How a nanobody meets a BtpA-family protein, one substitution at a time

Our target is a protein from Thermoproteota annotated as the photosystem I assembly protein BtpA, and the stretch shown here may be one domain of a longer chain. The family takes its name from cyanobacterial relatives that help photosystem I accumulate.

Target sequence: MRELLAIEGKPVIGVVHLPPLPGSPRFSGNLEDVIERAVSDAKALEEGGVDAVIVENYGDAPFAVRVREPETIAAMTVVVREVVRSVSIPVGVSLLRNSGPEAVAVAYASGAAFIRVNALCEARVAPEGILEPVAREVELKRRLLGWKGLVLADIDVKHSLPLGEGYNPRLAAREVLHRCKPDALVVTGARTGEAPEPGYVAVIREAVPHAKLLLGSGVTPDNIRLYWRLVDGFIVGSYFKKDGVTTNPVDPQRVERLMRIVERLRQG

The site combines helix and loop. The helices offer Glu3, Leu4, Glu46, Glu47, Gly48, Val84, Glu263, Arg266 and Gln267. The loops add Met1, Glu8, Gly9, Gly49, Val50, Asp51, Ser88, Ile89, Pro90, Gly111, Ala112 and Ala113. So a binder meets greasy side chains, a good deal of negative charge, and glycine-rich loops whose backbone is open to hydrogen bonds.

The binder is a nanobody, a single antibody domain that reaches its target mainly through three loops, CDR1, CDR2 and CDR3. Residues are numbered straight along the chain, not by an antibody scheme.

Starting binder sequence: EVQLVESGGGLVQTGDSLRLSCAASGSIFDNKLFAWFRQAPGKQRELVARVNSVGKTVYADFAKVRFTISRDTAKQTVYLQMSSLRPEDTAVYYCAVFIGPYIYWGQGTQVTVSS

Co-folded model of the target and the binder:
């Protein structure tokens, strides 16, 4: 018998931040180096005790709103597949900036368990342009391919502003869950490496007490306790990198340090 | 075909120890995340412990001190060593493996702890 994966046990998801992929502005011409880096980082995250990893095309900045290049999608699929084959824990796909439908295709072909979508069910103004909601196309792709993995949806996503005035995080959280039915909401601070204010997270938690919430940026050993009772899990990127620099390789000692704190918090 | 076969359950007394085994079909064992779950009558299924391919483990609070999950790659088997058993440990215990977006379950093995 089989069942779909669920978010349980306050998972910590480590981020594999890729160097530039083929078809992106800064690609250096060597896909094998991208694969090697991705596999090395994923193994270090698993060795340090994270519960899952997510592979993200972070090096493709400046990003398109939607990835159009077949070579980028193909390369991402190969990279994610090699990560899936290299670790035992669930692997996810994040295709920046808002390539949710394309991430479904990559996840299906590679054997990934989940995707993260920055604007699944919201319209945002961002450096890449207007991020339009992709929930309908994501659902159509999921049905087309029979892919049944988890969809993690950011709300009020970092590196963006609301389209319009008077953004109401309580209403936004409820509407995203009701209209688009992601498996979890992801809450971030204003930019990469920055945690949201705990009070802001608490407002969202109160509005959607039964939903799965993930903290999606800025988690460190020093601040994780502030969020422990507010969220159902964590996506950790920058802290796990050498010297806390997002583009550096994963530092196994930093992974172990945070995971020891997580273990103690799980105990009570 | 994914197949998990649990064994080692039974009736024991409070304070006893018991070792559960989960035999996995050979092609699915390598490089996979395994877990034990349990379900008491009328309760939701809950995580007991999980172990990844490099031996890192996560335990539920009730299991942390008294239970040990381990894996033996040569035998393609995952174990749950349970000690100091209590009546509240009475449940069906399930082995599970994580593959892509799915969790695959064994048939379960009954553990009953009498006072």

In this starting design, binder Arg50 in CDR2 pairs its positive charge with target Asp51, while binder Leu33 in CDR1 lies against target Pro90. Everything that follows, structures and outcomes alike, is computed by a structure prediction model; none of it has been tested at the bench. Each step is compared with the reference, the best design so far.

The first substitution is leucine in place of Tyr102, in CDR3. The tyrosine has only slight contact with target Leu4, Gly146 and Lys148. The change is predicted to be very damaging, and the starting design remains the reference. The model no longer settles on a credible placement for the binder. Leucine lacks tyrosine's aromatic ring and hydroxyl, but such light contacts do not explain so large a loss.

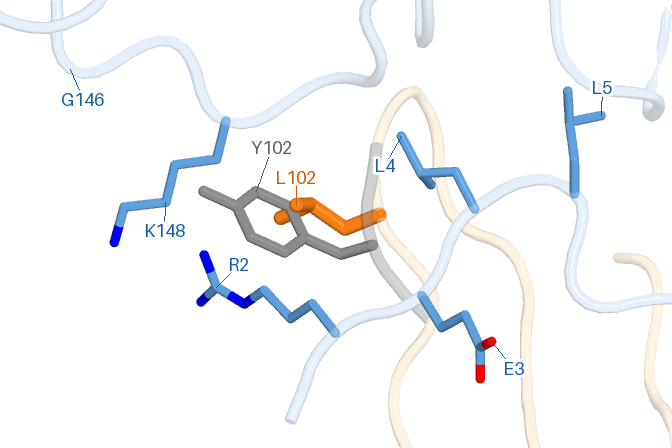
Close-up of leucine in place of Tyr102, old side chain gray, new one orange and target residues blue, including Leu4, Gly146 and Lys148. Dashes in these pictures mark polar contacts in a single prediction; the discussion ignores those that don't recur across predictions.

Next, in CDR2, comes histidine in place of Lys56. The lysine rests against target Gly49. Predicted binding is improved, and His56 is carried forward in a new reference. The histidine keeps the Gly49 contact and its side chain adds a hydrogen bond to the backbone of target Glu47, a likely source of the gain. Nearby, binder Asn52 now touches target Ile89, while binder Val58 lets go of target Arg266.

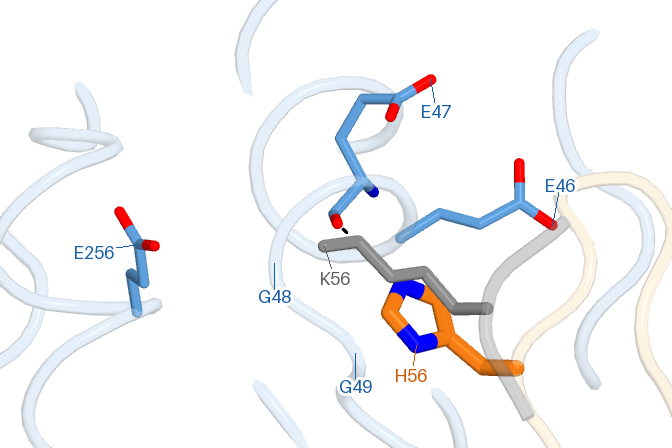
Close-up of histidine in place of Lys56, with target residues Glu46, Glu47, Gly48 and Gly49 among those drawn.

The following step puts aspartate in place of Asn31, in CDR1. The asparagine side chain hydrogen-bonds to the backbone of target Arg85 and lies against target Val87 and Ser88. Predicted binding is greatly reduced, so the reference stands. Asp31 has no hydrogen bond to the target and only grazes Val87 and Ser88. The lost bond may contribute, along with the new negative charge, though neither clearly accounts for the size of the drop.

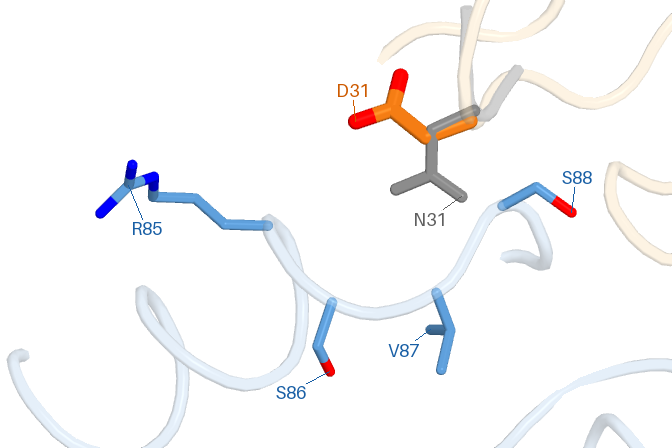
Close-up of aspartate in place of Asn31, with target residues Arg85, Ser86, Val87 and Ser88.

We turn to the tip of CDR3, with tyrosine in place of Gly100. Glycine has no side chain beyond a hydrogen, and here it sits lightly beside target Gly111, Ala112 and Ala113. The model expects this substitution to be severely damaging, and it is not kept. No dependable placement emerges, so there are no new contacts to read. The likely problem is size: a large aromatic side chain has to fit where there was almost nothing.

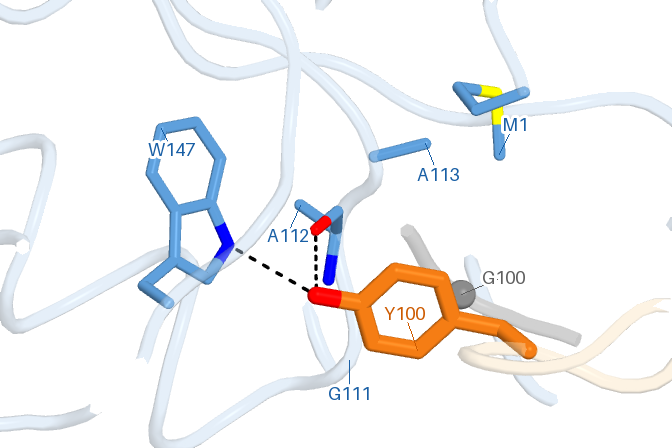
Close-up of tyrosine in place of Gly100, with target residues Met1, Gly111, Ala112, Ala113 and Trp147.

One residue along, the substitution is lysine in place of Pro101. The proline lies loosely near target Gly111, Ala112, Ala113, Trp147, Lys148 and Gly149. Predicted binding falls sharply, and the reference keeps its proline. Again the binder has no reliable predicted position. One plausible reason is charge, since the new lysine would arrive close to target Lys148, which is also positive.

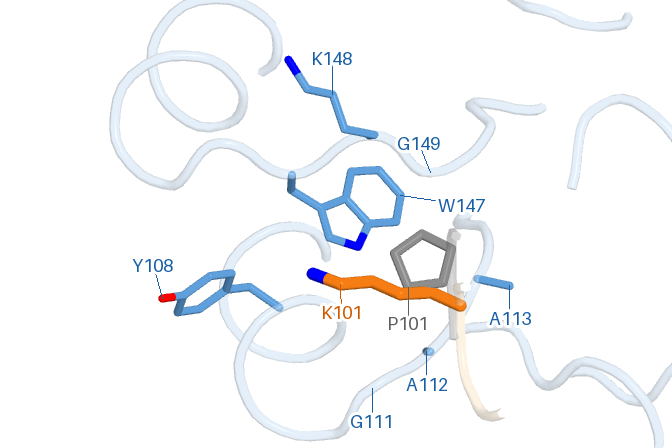
Close-up of lysine in place of Pro101, with target residues including Gly111, Ala113, Trp147 and Lys148.

Now to CDR2 and tyrosine in place of Arg50. This arginine forms a salt bridge with target Asp51, although another positive charge, target Arg266, is close by. The substitution is predicted to be highly damaging and is dropped. The modelled complex loses its definition. Tyrosine is large but carries no positive charge, so it cannot replace the salt bridge, which probably matters here.

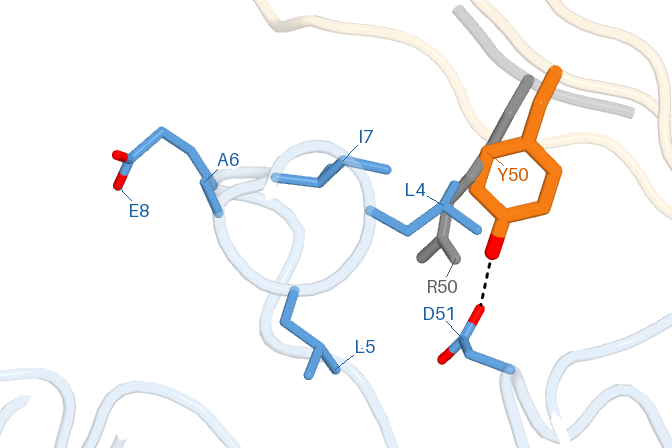
Close-up of tyrosine in place of Arg50, with target residues including Leu4, Leu5, Glu8 and Asp51.

The same position is tried again, this time with glycine in place of Arg50. What is at stake is the same pairing with target Asp51. The result is another large predicted loss, and Arg50 stays. Once more the model finds no trustworthy arrangement. One substitute was bulky and the other tiny, yet both lack the positive charge, which fits the idea that charge is what counts.

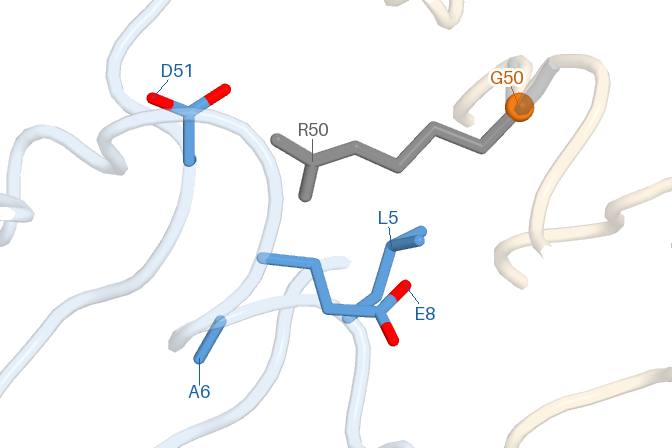
Close-up of glycine in place of Arg50, the variant laid onto the earlier design's pose, with target residues Leu5, Ala6, Glu8 and Asp51.

The next step makes two substitutions together: arginine in place of Lys32 in CDR1, and alanine in place of Ser53 in CDR2. Lys32 only skims target Ser88. Ser53 hydrogen-bonds to that same Ser88 twice over, through its backbone and through its side chain. The pair is predicted to be tolerated, with binding essentially unchanged, and neither is carried forward. Arg32 skims Ser88 just as the lysine did, and Ala53 keeps the backbone hydrogen bond. The serine's side-chain bond is therefore probably worth little, although a small effect from one change could mask the other.

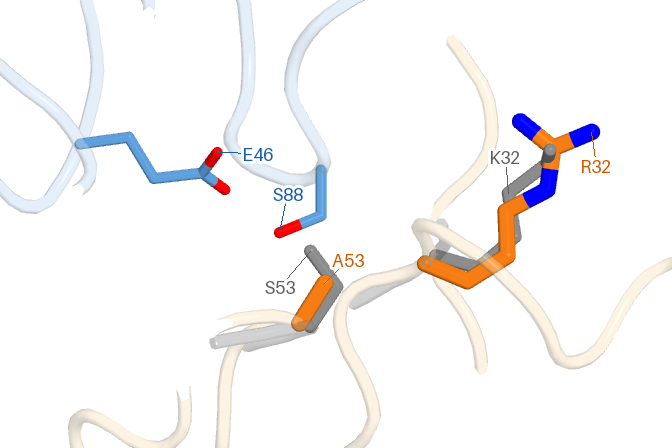
Close-up of alanine in place of Ser53 and arginine in place of Lys32, with target residues Glu46 and Ser88.

Alanine in place of Ser53 returns, now joined by leucine in place of Ile103 in CDR3. Ser53 has the two hydrogen bonds just described, and Ile103 lies against target Glu3. Together they are predicted to be advantageous, and both enter the reference. Ala53 holds its backbone bond to target Ser88, while Leu103 touches target Leu5 as well as Glu3. The whole binder also shifts: Leu33 trades target Pro90 for Ser88 and Ile89, Phe98 gains Ile89, and Asn31 gives up its bond to Arg85 and its contact with Val87. Added greasy contact may be the reason, but the step cannot say how much each substitution contributes.

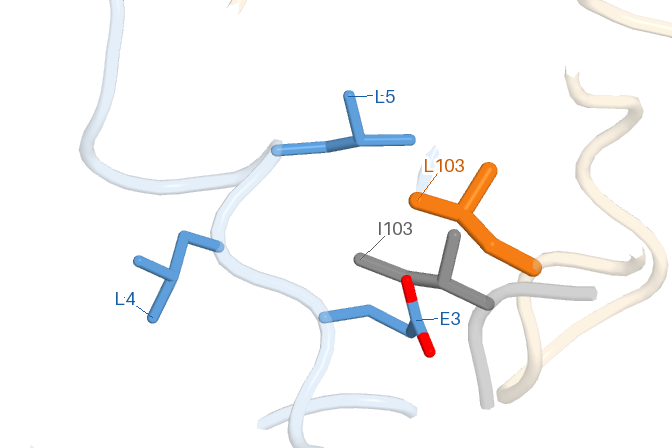
Close-up of leucine in place of Ile103, with target residues Glu3, Leu4 and Leu5.

Back at position 101, the substitution is isoleucine in place of Pro101. In the shifted reference, the proline rests on target Gly111 and Ala113. Predicted binding is reduced, plainly though less drastically than with lysine, and the proline is retained. Ile101 holds on to Ala113 and reaches Lys148, but loses Gly111. Elsewhere, Arg50 loses a hydrogen bond to the backbone of target Leu5, and Phe98 swaps Leu5 and Ile89 for Leu4. Perhaps the larger side chain disturbs its neighbors' fit.

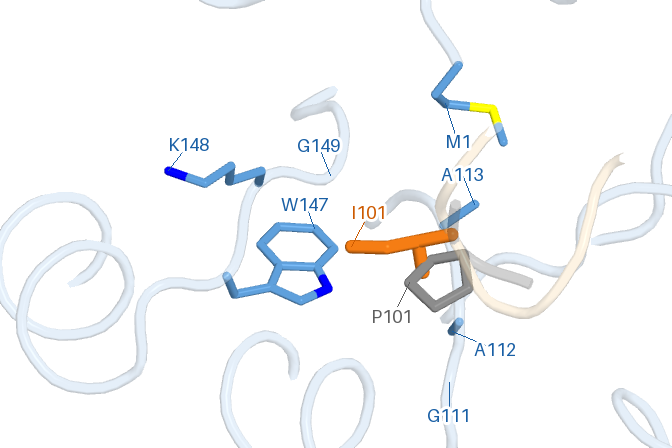
Close-up of isoleucine in place of Pro101, with target residues including Met1, Gly111, Ala113, Trp147 and Lys148.

Another double step follows: histidine in place of Leu33, and leucine in place of Pro101. Leu33 packs against target Ser88 and Ile89; Pro101 sits on Gly111 and Ala113. The combination is predicted to be very damaging, and the reference is untouched. His33 still meets Ser88 and Ile89, but the binder takes up a different pose, in which Leu101 shares a backbone hydrogen bond with target Ala6 and presses on Ile13, Phe114 and Leu150. Histidine is more polar than leucine and suits a greasy contact less well, but the two effects cannot be separated.

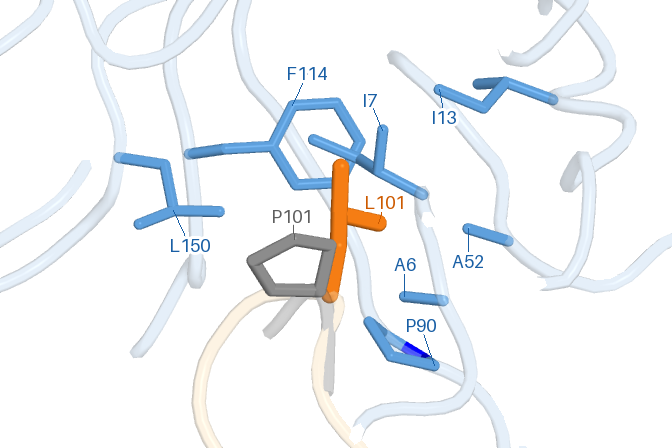
Close-up of leucine in place of Pro101, the old binder laid onto the new pose, with target residues including Ala6, Ile13, Phe114 and Leu150.

A quieter position comes next, with valine in place of Ile28 in CDR1. The isoleucine has no lasting contact with the target. Predicted binding is unchanged, and the reference keeps its isoleucine. Val28 makes no lasting contact either, so a small trim in size, from one greasy residue to another, has little to act on.

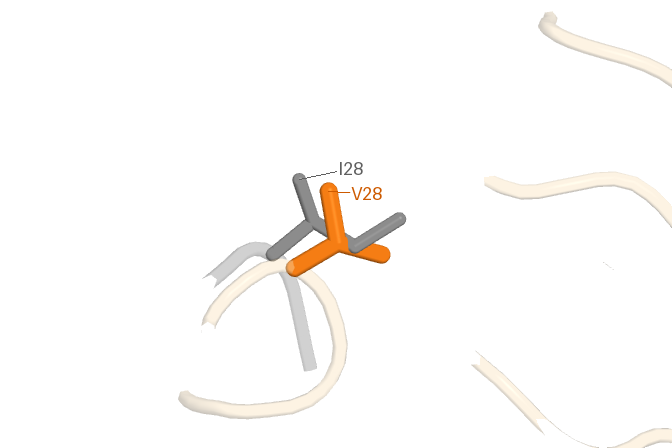
Close-up of valine in place of Ile28, where no target residue is close enough to be drawn.

Position 100 comes up again, with serine in place of Gly100. In the current reference the glycine just brushes target Gly111. The substitution is predicted to be advantageous, and Ser100 joins the reference. Its side chain forms a hydrogen bond to the backbone of Gly111, while His56 gains contact with target Glu47. There are losses too: Leu103 leaves Glu3, and framework residue Trp105 leaves Met1. The likely reason is that serine is small enough to fit and polar enough to bond.

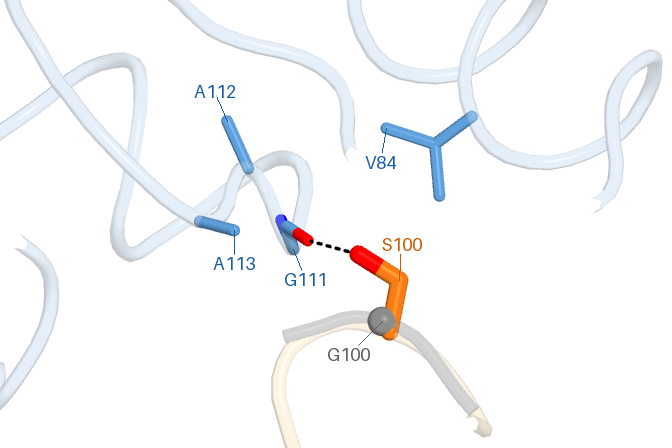
Close-up of serine in place of Gly100, with target residues Val84, Gly111, Ala112 and Ala113.

The last step places valine in place of Phe98, in CDR3. The phenylalanine spreads over target Met1, Leu4, Ile89 and Pro90. Predicted binding is reduced, and Phe98 stays. Val98 has only faint contact with Met1, Leu4 and Ser88, although framework residue Phe37 picks up Leu4. The smaller side chain, without an aromatic ring, probably covers too little of this greasy patch.

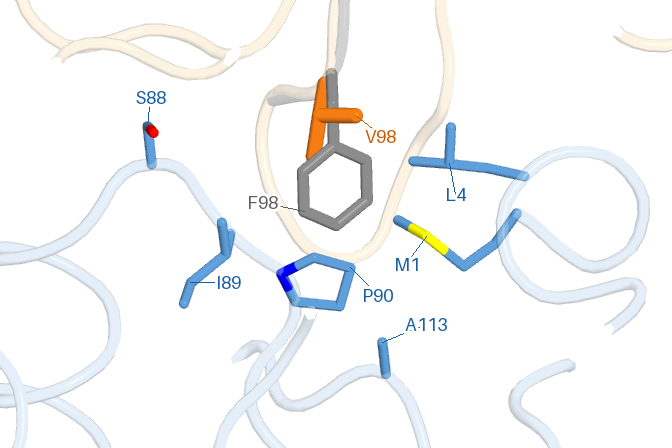
Close-up of valine in place of Phe98, with target residues including Met1, Leu4, Ile89 and Pro90.

The best design overall is therefore the one with serine at position 100. It differs from the start by four substitutions, His56, Ala53, Leu103 and Ser100, and its predicted binding is greatly improved over the starting design.

Final binder sequence: EVQLVESGGGLVQTGDSLRLSCAASGSIFDNKLFAWFRQAPGKQRELVARVNAVGHTVYADFAKVRFTISRDTAKQTVYLQMSSLRPEDTAVYYCAVFISPYLYWGQGTQVTVSS

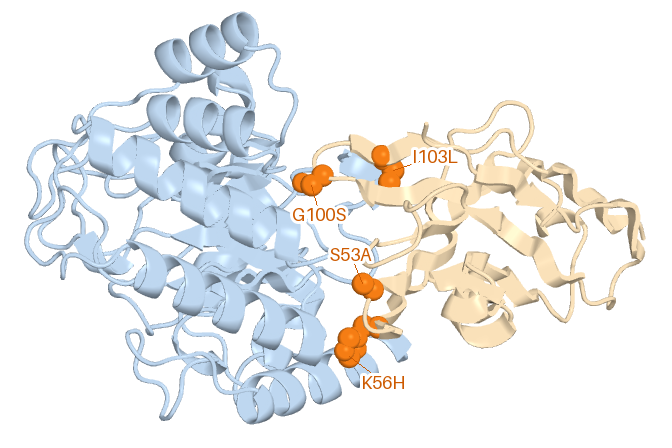
The whole final complex, target pale blue and binder pale orange, with the side chains that differ from the start as orange spheres.

What, then, does this target seem to want? The predictions favor a positive charge at position 50, opposite target Asp51; neither a large nor a tiny neutral residue served. At position 56 they favor histidine, bonded to the backbone of Glu47. At position 98 they favor a broad aromatic side chain over target Met1, Leu4, Ile89 and Pro90. Position 100 calls for something small and polar that can reach the backbone of Gly111, and a bulky aromatic there is best avoided. Position 101 favors proline: lysine and isoleucine both lowered predicted binding, and leucine did no better in company with a second change.

Other lessons are softer. Leucine at 103 looks helpful and alanine at 53 acceptable, but they were never tested alone. Leucine at 33 sits well against Ile89, though its replacement was tried only alongside another. Tyr102 appears important for reasons the contacts do not show. Aspartate at 31 is best avoided, even though the asparagine's own hydrogen bond later proved dispensable in the model.